# Editing an antibody Fv against a SnoaL-like domain-containing protein

Target, a SnoaL-like domain-containing protein: MTMTMPGPIAKYFAADRTGGEAFADCFAETAIVRDEGQVHEGRAAILRWKSGASAKYSYTSEPFAIEQDGEKTIVLSHLTGNFPGSPIDLRYAFTLEGDRIARLEIGS

Starting Fv, numbered sequentially along each chain: VH: QVQLVQSGAEVKKPGASVKVSCKAFGYTSTILTIHWVRQAPGQGLEWVGWIRIYNGNTKYAQKFQGRVTMTRDTSISTAYMELSRLRSDDTAVYYCARNEGKSIDTLDIVWGQGTMVTVSS VL: DIQMTQSPSSVSASVGDRVTIACRASQDISKALNWYQQRPGKAPQLLIYAADKLQSGVPSRFSGSGSGTDFTLTINSLQPEDFATYYCQQHDGDVKTFGGGTKLEIK

Predicted structure:
């Protein structure tokens, strides 16, 4: 069953496998991604972060739940791949700005 | 620091059921997926299945389909594995495990201490 | 479920030796393969993930290789602490399967 997600979030998961400019285009110019204790600011840094992860692992991500937590849109996604803890569920906390992602925090 | 603490050893007769618990301590975010693995004495590791804590969804190894039930109680941060119609070859140490990490880049695996289940007549 | 065949079931070796352990999957699992080390009375510890990547803190004398169906764990210049049981584990998709294990014993 395909669940409905806000446009930029749907675009994020659609582009997640491929990266590139389509992936970066999901984000506002000054967006940040907080992945664990590491922060990636701006589209260029975010694209470098994504390229690094894609070089390290091959995985698919299947969202299975969406919730609102204040101004954050929380998406839970099931990941399968060649990373050591596969399969795993991850929590994505999105803050949107217009039709773009302003902030993304990833973690369990 | 996340720690998984399992219930104590069990001795059961063939045909009975056993329910092993796995409680998470020191964890500040939700446990999203708990895996169960067993090891019979002197034997190799055997994956039993996983449970998604968010909604209780499960996946079981084919060998255990129909005999294993995994559940959780999020109010006390505890996952459960119940194995029914026990046989002597179900005698094993049963471990719960989860990935420790905030992203796929820095994952480690946290294991519970194990629960010995002995099935004998 | 995907079956994992691990060989040999045991190997006897001396400190300083090179040991190779094999693992074969019943179908293509790409690189969705872990190697674990287990010492007696302890839970397994991850050594290698994604078939060929070293877990943090694991000595460089350990290495993994393979993709698809055939995988190898190699230990170069064995040390006393390496005498343990080793397991491969596939995790392609939602189901995990362990190999039967290889016990590495001091000669």
């Amino acid at each position: 069953m395909t669940m409905t997600m806000p446009g930029p979030i749907a675009k994020y998961f659609a582009a997640d496998r491929t990266g590139g400019e389509a992936f970066a285009d999901c984000f506002a110019e000054t967006a940040i991604v907080r992945d664990e204790g590491q922060v990636h600011e701006g589209r260029a840094a975010i694209l470098r972060w994504k390229s690094g992860a894609s070089a390290k692992y091959s995985y698919t991500s299947e969202p299975f739940a969406i919730e609102q937590d204040g101004e954050k849109t929380i998406v839970l996604s099931h990941l399968t791949g060649n990373f050591p803890g596969s399969p795993i569920d991850l929590r994505y906390a999105f803050t949107l700005e217009g039709d773009r992602i302003a902030r993304l925090e990833i973690g369990s | 620091q996340v720690q998984l603490v399992q219930s104590g050893a069990e001795v059961k007769k063939p045909g009975a059921s056993v329910k092993v618990s796995c409680k998470a301590f020191g964890y500040t975010s939700t446990i999203l997926t708990i895996h169960w693995v067993r090891q019979a004495p002197g034997q190799g590791l055997e994956w039993v299945g996983w449970i998604r804590i968010y909604n209780g969804n499960t996946k079981y190894a084919q060998k255990f389909q129909g005999r294993v039930t995994m559940t959780r109680d999020t109010s006390i941060s505890t996952a459960y594995m119940e194995l029914s119609r026990l046989r002597s070859d179900d005698t094993a140490v049963y471990y719960c495990a989860r990935n420790e990490g905030k992203s796929i880049d820095t994952l480690d695996i946290v294991w519970g201490q194990g629960t010995m289940v002995t099935v004998s007549s | 479920d995907i079956q994992m065949t691990q060989s040999p079931s045991s190997v006897s070796a001396s400190v300083g030796d090179r040991v190779t352990i094999a693992c074969r999957a019943s179908q293509d699992i790409s690189k969705a393969l872990n190697w674990y080390q287990q010492r007696p009375g302890k839970a397994p510890q991850l050594l290698i993930y994604a078939a060929d990547k070293l877990q943090s803190g694991v000595p460089s004398r350990f290495s993994g290789s393979g993709s698809g169906t055939d995988f190898t764990l190699t230990i170069n210049s064995l040390q006393p602490e390496d005498f343990a049981t080793y397991y491969c584990q596939q995790h392609d998709g939602d189901v995990k399967t362990f190999g039967g294990g290889t016990k590495l014993e001091i000669k």

Nothing here is measured: every structure and every effect on binding is a model's prediction.

## Design 1

Is the heavy-chain L32Y variant worth synthesizing for tighter binding?

Prediction: Yes, it likely binds better than the starting design. In CDR-H1, leucine and tyrosine both only graze target Asp89, and heavy-chain Asn99 loses its packing against target Gly85, so the contacts do not explain the gain. L32Y is kept, and this design becomes the parent, the best so far and the base for further edits.

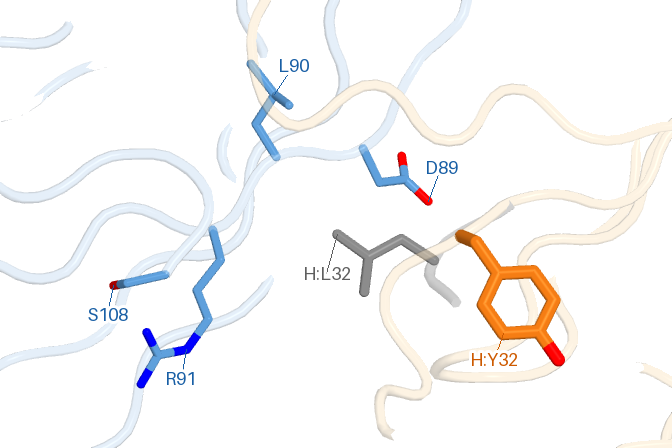
Heavy-chain L32Y, with the old side chain gray, the new one orange, and target Asp89, Leu90, Arg91 and Ser108 blue. Each close-up shows one of several predicted models, with close polar atoms joined by dashes; a bond that most other predictions lack is treated as absent in the text.

## Design 2

Could heavy-chain R52M boost affinity for the target?

Prediction: No, it likely reduces binding sharply. In the parent, Arg52 of CDR-H2 hydrogen-bonds to target His78 and forms a salt bridge with target Asp89. Methionine is long but uncharged and can replace neither interaction, which may be why the variant cannot be placed reliably on the target.

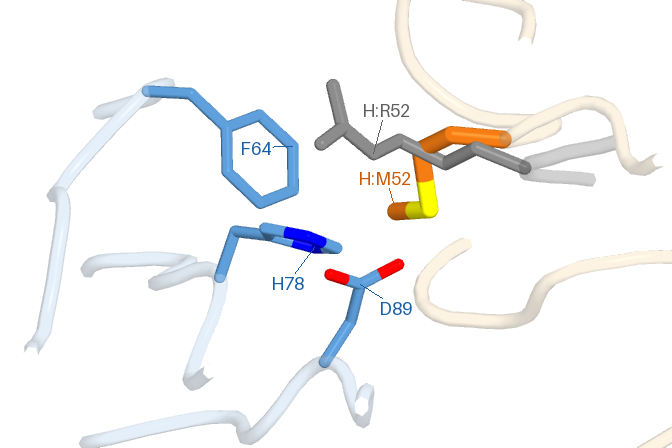
Heavy-chain R52M with target Phe64, His78 and Asp89.

## Design 3

If the heavy-chain S103Y variant were made, would it lose grip on the target?

Prediction: Yes, its grip is expected to loosen greatly. Ser103 in CDR-H3 rests against target Glu36, while the variant has no dependable binding position. A bulky ring may not fit where the small serine sits.

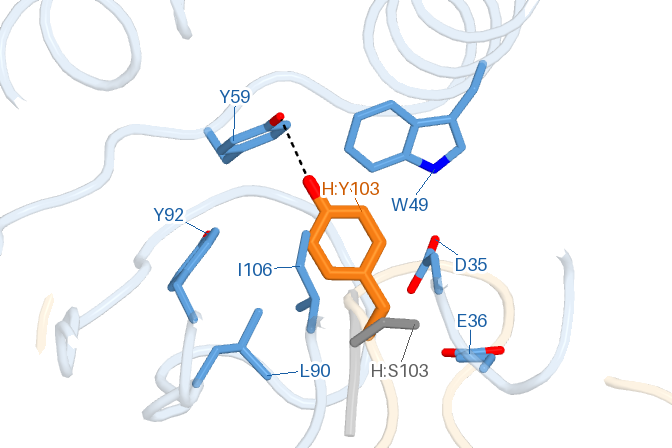
Heavy-chain S103Y with target Asp35, Glu36, Trp49 and Tyr59.

## Design 4

Does heavy-chain T106R make this Fv a weaker binder?

Prediction: Yes, a far weaker one in the model. Thr106 in CDR-H3 hydrogen-bonds to target Glu36. Arginine could in principle pair with that acid, yet no convincing complex emerges, suggesting that a short polar side chain fits better than a long charged one.

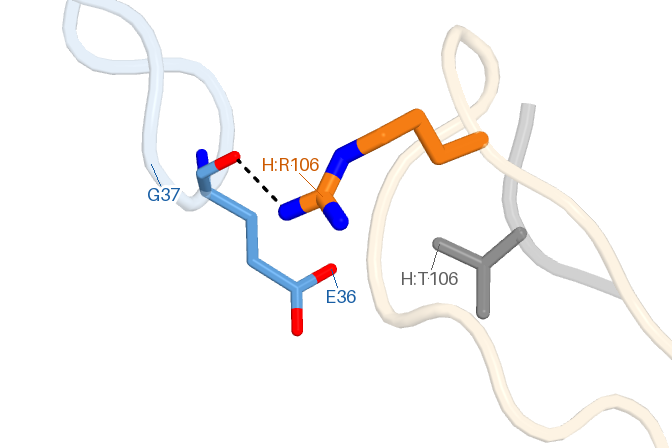
Heavy-chain T106R with target Glu36 and Gly37.

## Design 5

If tighter binding is the goal, is heavy-chain R52N worth making?

Prediction: No, it probably binds much worse, and its placement is uncertain. Asparagine can form hydrogen bonds, but it lacks the reach and charge with which Arg52 engages target His78 and Asp89. Taken with R52M, this suggests that neither polarity nor length is enough alone.

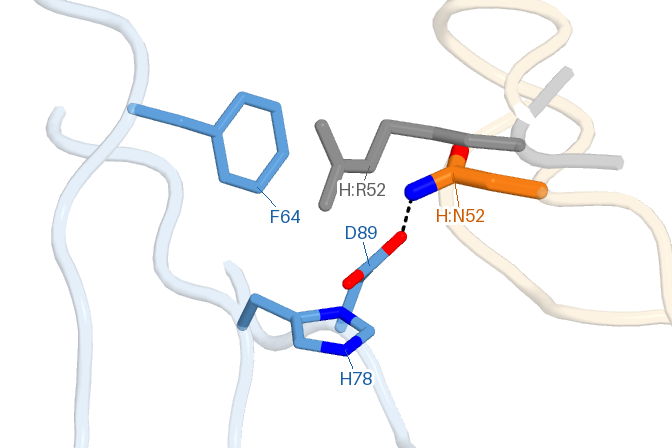
Heavy-chain R52N with target Phe64, His78 and Asp89.

## Design 6

Could heavy-chain W50L strengthen binding to the target?

Prediction: No, it likely weakens binding severely. Trp50 in CDR-H2 lies against target Pro87, and aromatic faces pair well with proline rings. The smaller leucine probably cannot supply that surface, and the variant finds no reliable fit.

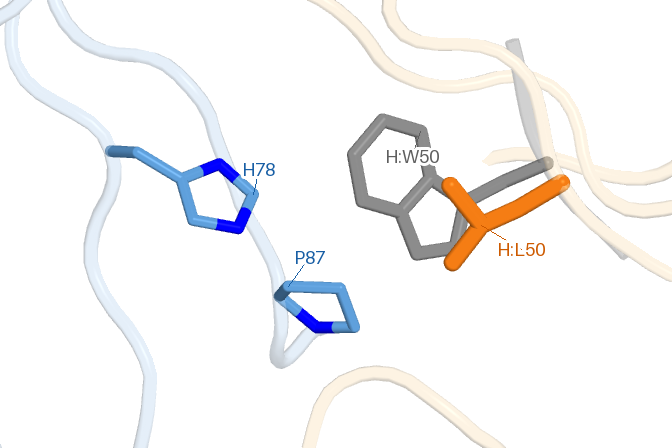
Heavy-chain W50L, overlaid on the parent's pose, with target His78 and Pro87.

## Design 7

Would the light-chain G93Y variant lose grip on the target?

Prediction: Yes, its modelled grip is far looser. Gly93 in CDR-L3 only skims target Thr80, Ser86 and Pro87, yet with tyrosine the complex becomes uncertain. The ring may crowd this spot, or the loop may need a backbone shape that glycine adopts more easily.

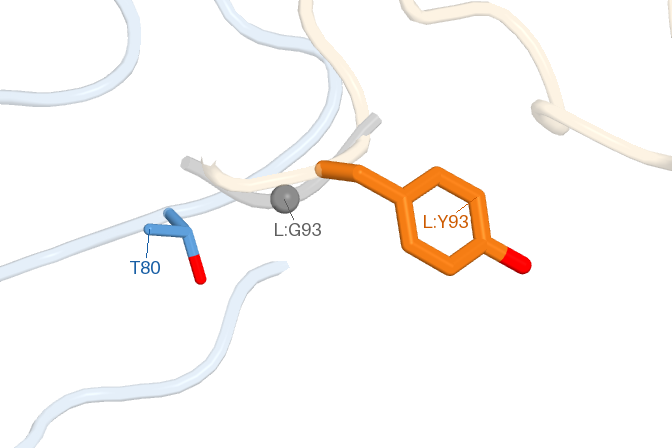
Light-chain G93Y, overlaid on the parent's pose, with target Thr80.

## Design 8

Is the Fv a weaker binder with heavy-chain I104L?

Prediction: Yes, it is expected to be weaker. Ile104 in CDR-H3 nestles among target Tyr57, Tyr59 and Phe83. Leucine keeps these partners and also reaches target Leu79, so the contacts alone do not explain the loss. Isoleucine's branching near the backbone may better suit the loop or this aromatic patch.

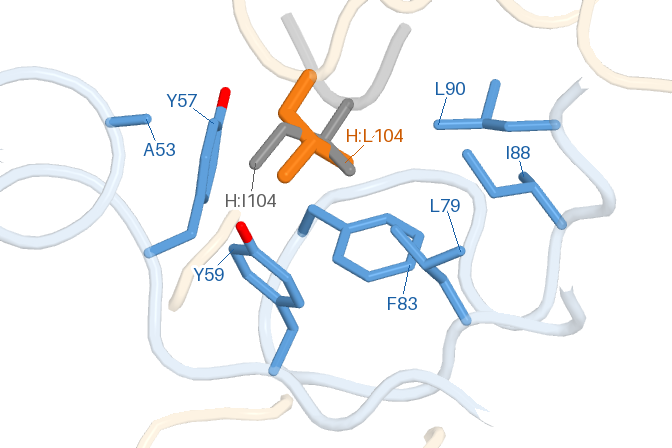
Heavy-chain I104L with target Tyr57, Tyr59, Leu79 and Phe83.

## Design 9

Is heavy-chain I104T worth synthesizing to get a tighter binder?

Prediction: No, it probably binds far worse, with no well-defined complex. Threonine branches like isoleucine but is smaller and carries a hydroxyl. It likely offers too little nonpolar surface to the rings of target Tyr57, Tyr59 and Phe83.

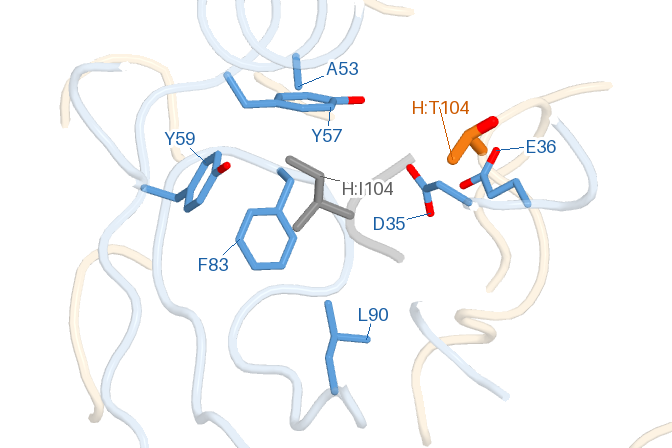
Heavy-chain I104T, overlaid on the parent's pose, with target Tyr57, Tyr59 and Phe83.

## Design 10

Could light-chain K96Q boost the Fv's affinity?

Prediction: No, binding likely stays level. Lys96 in CDR-L3 hydrogen-bonds to the backbone of target Ser86, whereas glutamine merely brushes Ser86 and Pro87. Heavy-chain Leu107 gains contact with target Gly85, so the lost bond may be either minor or offset. The edit is not kept.

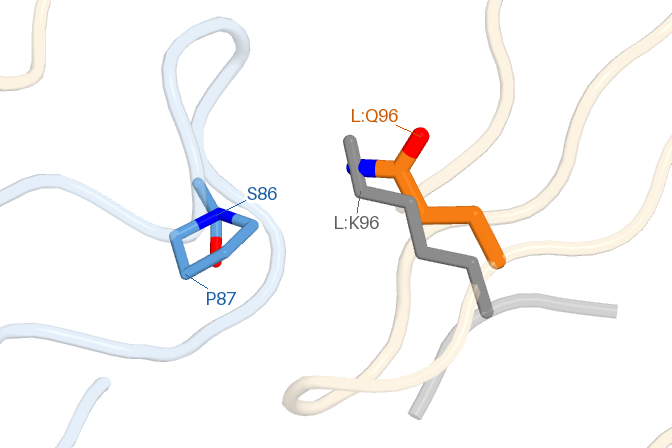
Light-chain K96Q with target Ser86 and Pro87.

## Design 11

If light-chain Y49D were introduced, would the Fv's grip loosen?

Prediction: Yes, a large loss is expected. Tyr49 is a framework residue, but it presses against target Pro84. Aspartate removes the ring and puts a charge beside a nonpolar surface, which could explain why no trustworthy pose is found.

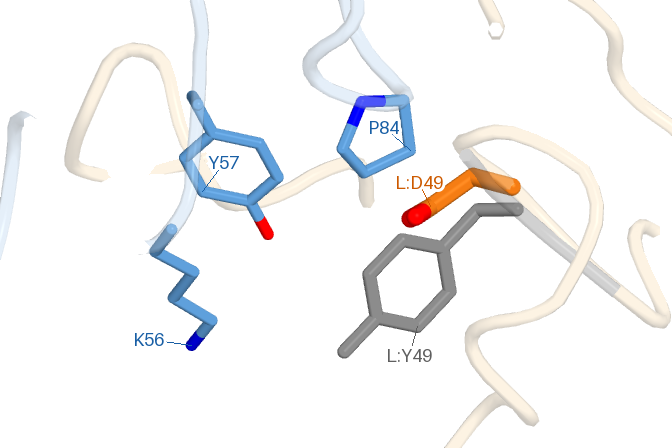
Light-chain Y49D, overlaid on the parent's pose, with target Lys56, Tyr57 and Pro84.

## Design 12

Does heavy-chain T33L make this Fv a weaker binder?

Prediction: Not weaker; much stronger, in fact, as modelled. In the parent, Thr33 of CDR-H1 hardly reaches target Asp89. Leucine fits against both target Pro87 and Asp89, so its longer nonpolar side chain probably fills unused space. The gain comes although light-chain Lys96 loses its hydrogen bond to the backbone of target Ser86. The new parent carries heavy-chain L32Y and T33L.

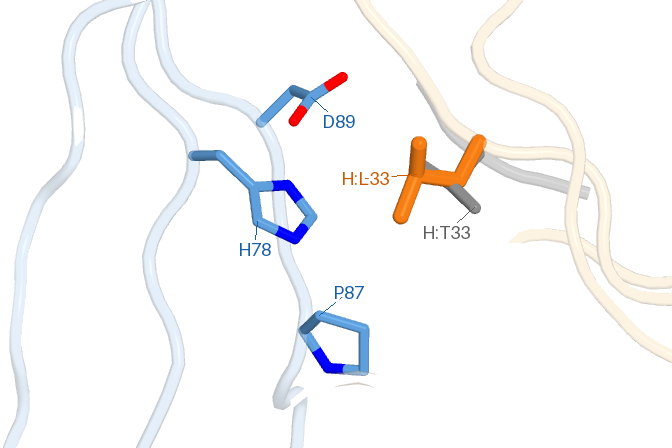
Heavy-chain T33L with target His78, Pro87 and Asp89.

## Design 13

Is the light-chain K53D variant worth making for tighter binding?

Prediction: No, it probably binds much worse than the new parent. Lys53 in CDR-L2 lies alongside target Lys56, so an acid might seem a natural partner there. Instead the Fv docks differently, with Asp53 forming a salt bridge to target Arg34. That pairing apparently cannot make up for leaving the parent's arrangement.

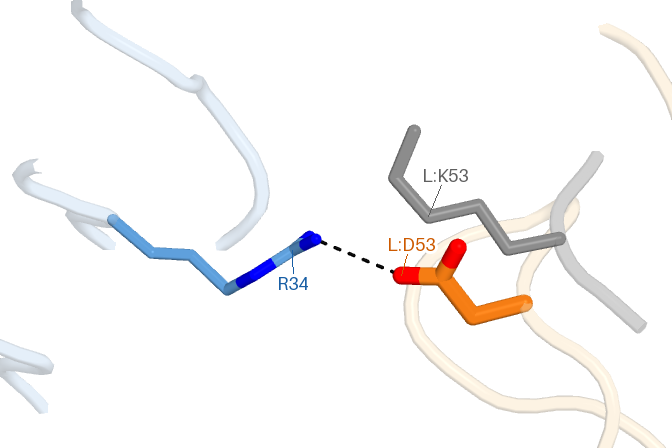
Light-chain K53D, with the parent overlaid on the variant's pose, beside target Arg34.

## Design 14

Could heavy-chain K102D raise affinity for the target?

Prediction: No, it likely lowers it steeply. Lys102 in CDR-H3 makes only glancing contact with target Glu36, but the aspartate variant has no credible placement. Repulsion between the acids is one possible cause, and a change in loop shape is another.

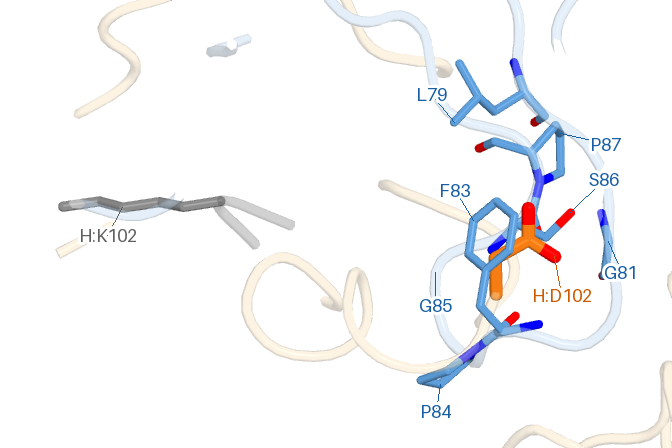
Heavy-chain K102D, overlaid on the parent's pose, with target Phe83, Pro84, Gly85 and Ser86.

## Design 15

If the light-chain A32G variant were made, would it lose grip?

Prediction: No, its computed grip stays about the same. Ala32 in CDR-L1 sits against target Asn82, a contact that fades with glycine, and light-chain Tyr49 loses its packing with target Tyr57. Meanwhile, light-chain His91 moves its hydrogen bond from the backbone of target Gly81 to that of Phe83 and meets target Pro84, while light-chain Lys96 regains its bond to target Ser86. These shifts may cancel out. The parent is unchanged.

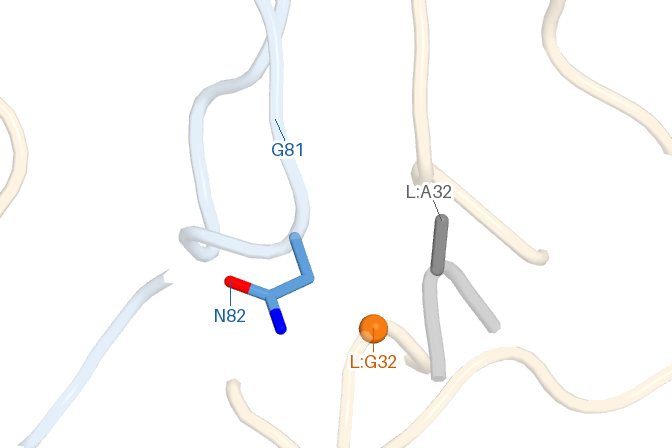
Light-chain A32G with target Gly81 and Asn82.

## Design 16

Would heavy-chain I104P make for a weaker binder?

Prediction: Yes, a far weaker one is expected. The pose changes, and the residue leaves target Tyr57, Tyr59 and Phe83 for target Glu71 and Thr95. Proline constrains the backbone and has less reach than isoleucine, which probably spoils the fit of CDR-H3 to the aromatic patch.

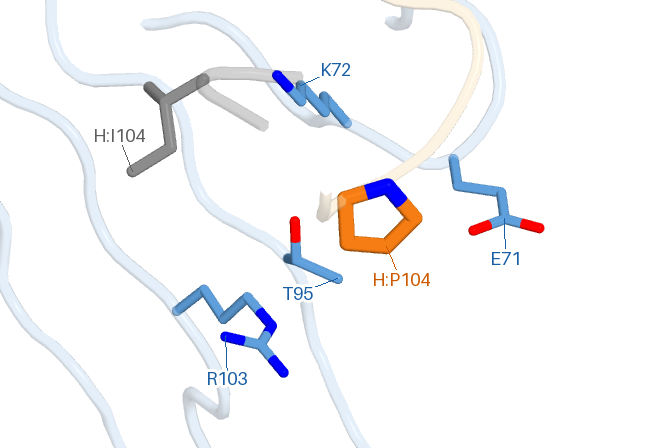
Heavy-chain I104P, with the parent overlaid on the variant's pose, beside target Glu71 and Thr95.

## Design 17

Is light-chain D94I worth synthesizing if the goal is tighter binding?

Prediction: No, it probably binds far worse. Asp94 in CDR-L3 hydrogen-bonds to target His78, which an isoleucine side chain cannot do. The variant settles in another orientation, with Ile94 against target Ile88, suggesting that the polar contact helps position the Fv.

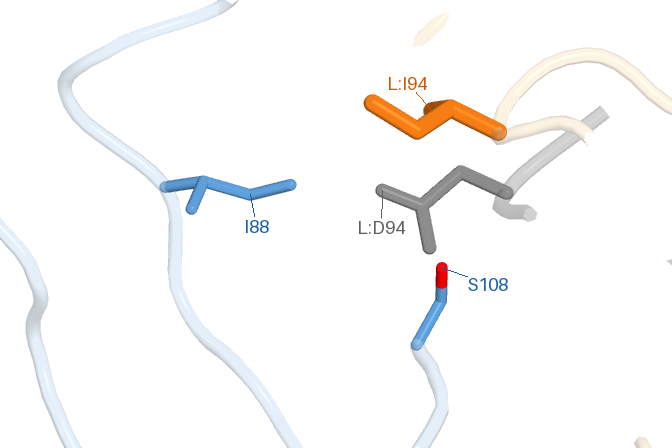
Light-chain D94I, with the parent overlaid on the variant's pose, beside target Ile88 and Ser108.

## Design 18

Could heavy-chain Y54S boost binding to the target?

Prediction: No, it likely reduces binding. Tyr54 in CDR-H2 covers target Phe64, Ala65 and Leu76 and hydrogen-bonds to target Glu67. Serine keeps only a faint contact with Phe64. It has a hydroxyl too, but seems too short to reach the acid or cover the nonpolar patch.

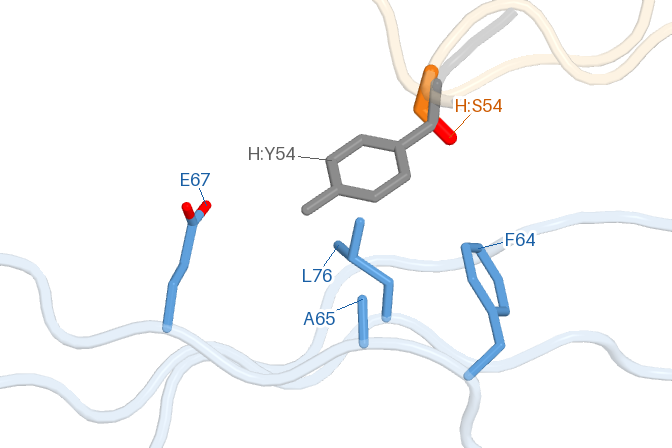
Heavy-chain Y54S with target Phe64, Ala65, Glu67 and Leu76.

## What this target wants from a binder

The best overall is Design 12, carrying heavy-chain L32Y and T33L. It is predicted to bind far better than the start, with moderate confidence in its modelled interface.

Final sequence: VH: QVQLVQSGAEVKKPGASVKVSCKAFGYTSTIYLIHWVRQAPGQGLEWVGWIRIYNGNTKYAQKFQGRVTMTRDTSISTAYMELSRLRSDDTAVYYCARNEGKSIDTLDIVWGQGTMVTVSS VL: DIQMTQSPSSVSASVGDRVTIACRASQDISKALNWYQQRPGKAPQLLIYAADKLQSGVPSRFSGSGSGTDFTLTINSLQPEDFATYYCQQHDGDVKTFGGGTKLEIK

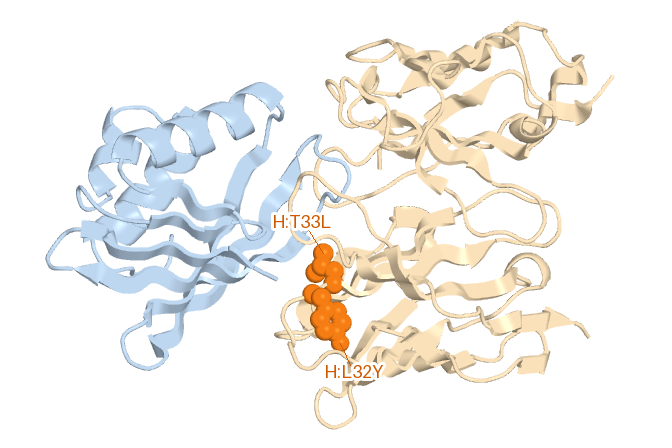
The final complex, with the target pale blue, the Fv pale orange, and heavy-chain Tyr32 and Leu33 as orange spheres.

The predictions favor nonpolar and aromatic cover around the target loop from Phe83 to Pro87. Heavy-chain Leu33 meets target Pro87, light-chain Tyr49 meets target Pro84, and heavy-chain Trp50 lies against nearby target His78 in the final model. Against target Tyr57, Tyr59 and Phe83, heavy-chain Ile104 is preferred to leucine and strongly preferred to threonine or proline. Tyrosine is favored at heavy-chain position 54, where it offers both a ring and a hydrogen bond, and at heavy-chain position 32, for reasons the contacts leave open.

They also favor specific polar partners: heavy-chain Arg52 for target Asp89 and His78, light-chain Asp94 for that same histidine, and the small heavy-chain Ser103 and Thr106 near target Glu36. Light-chain K96Q and A32G are each tolerated but bring no predicted gain.

The changes to avoid, on these predictions, are shrinking the interface aromatics, removing the charge of heavy-chain Arg52 or light-chain Asp94, and reversing that of heavy-chain Lys102 or light-chain Lys53. Bulky replacements for heavy-chain Ser103, heavy-chain Thr106 and light-chain Gly93 are also disfavored, so a small or lightly contacting residue does not always mean there is room to grow.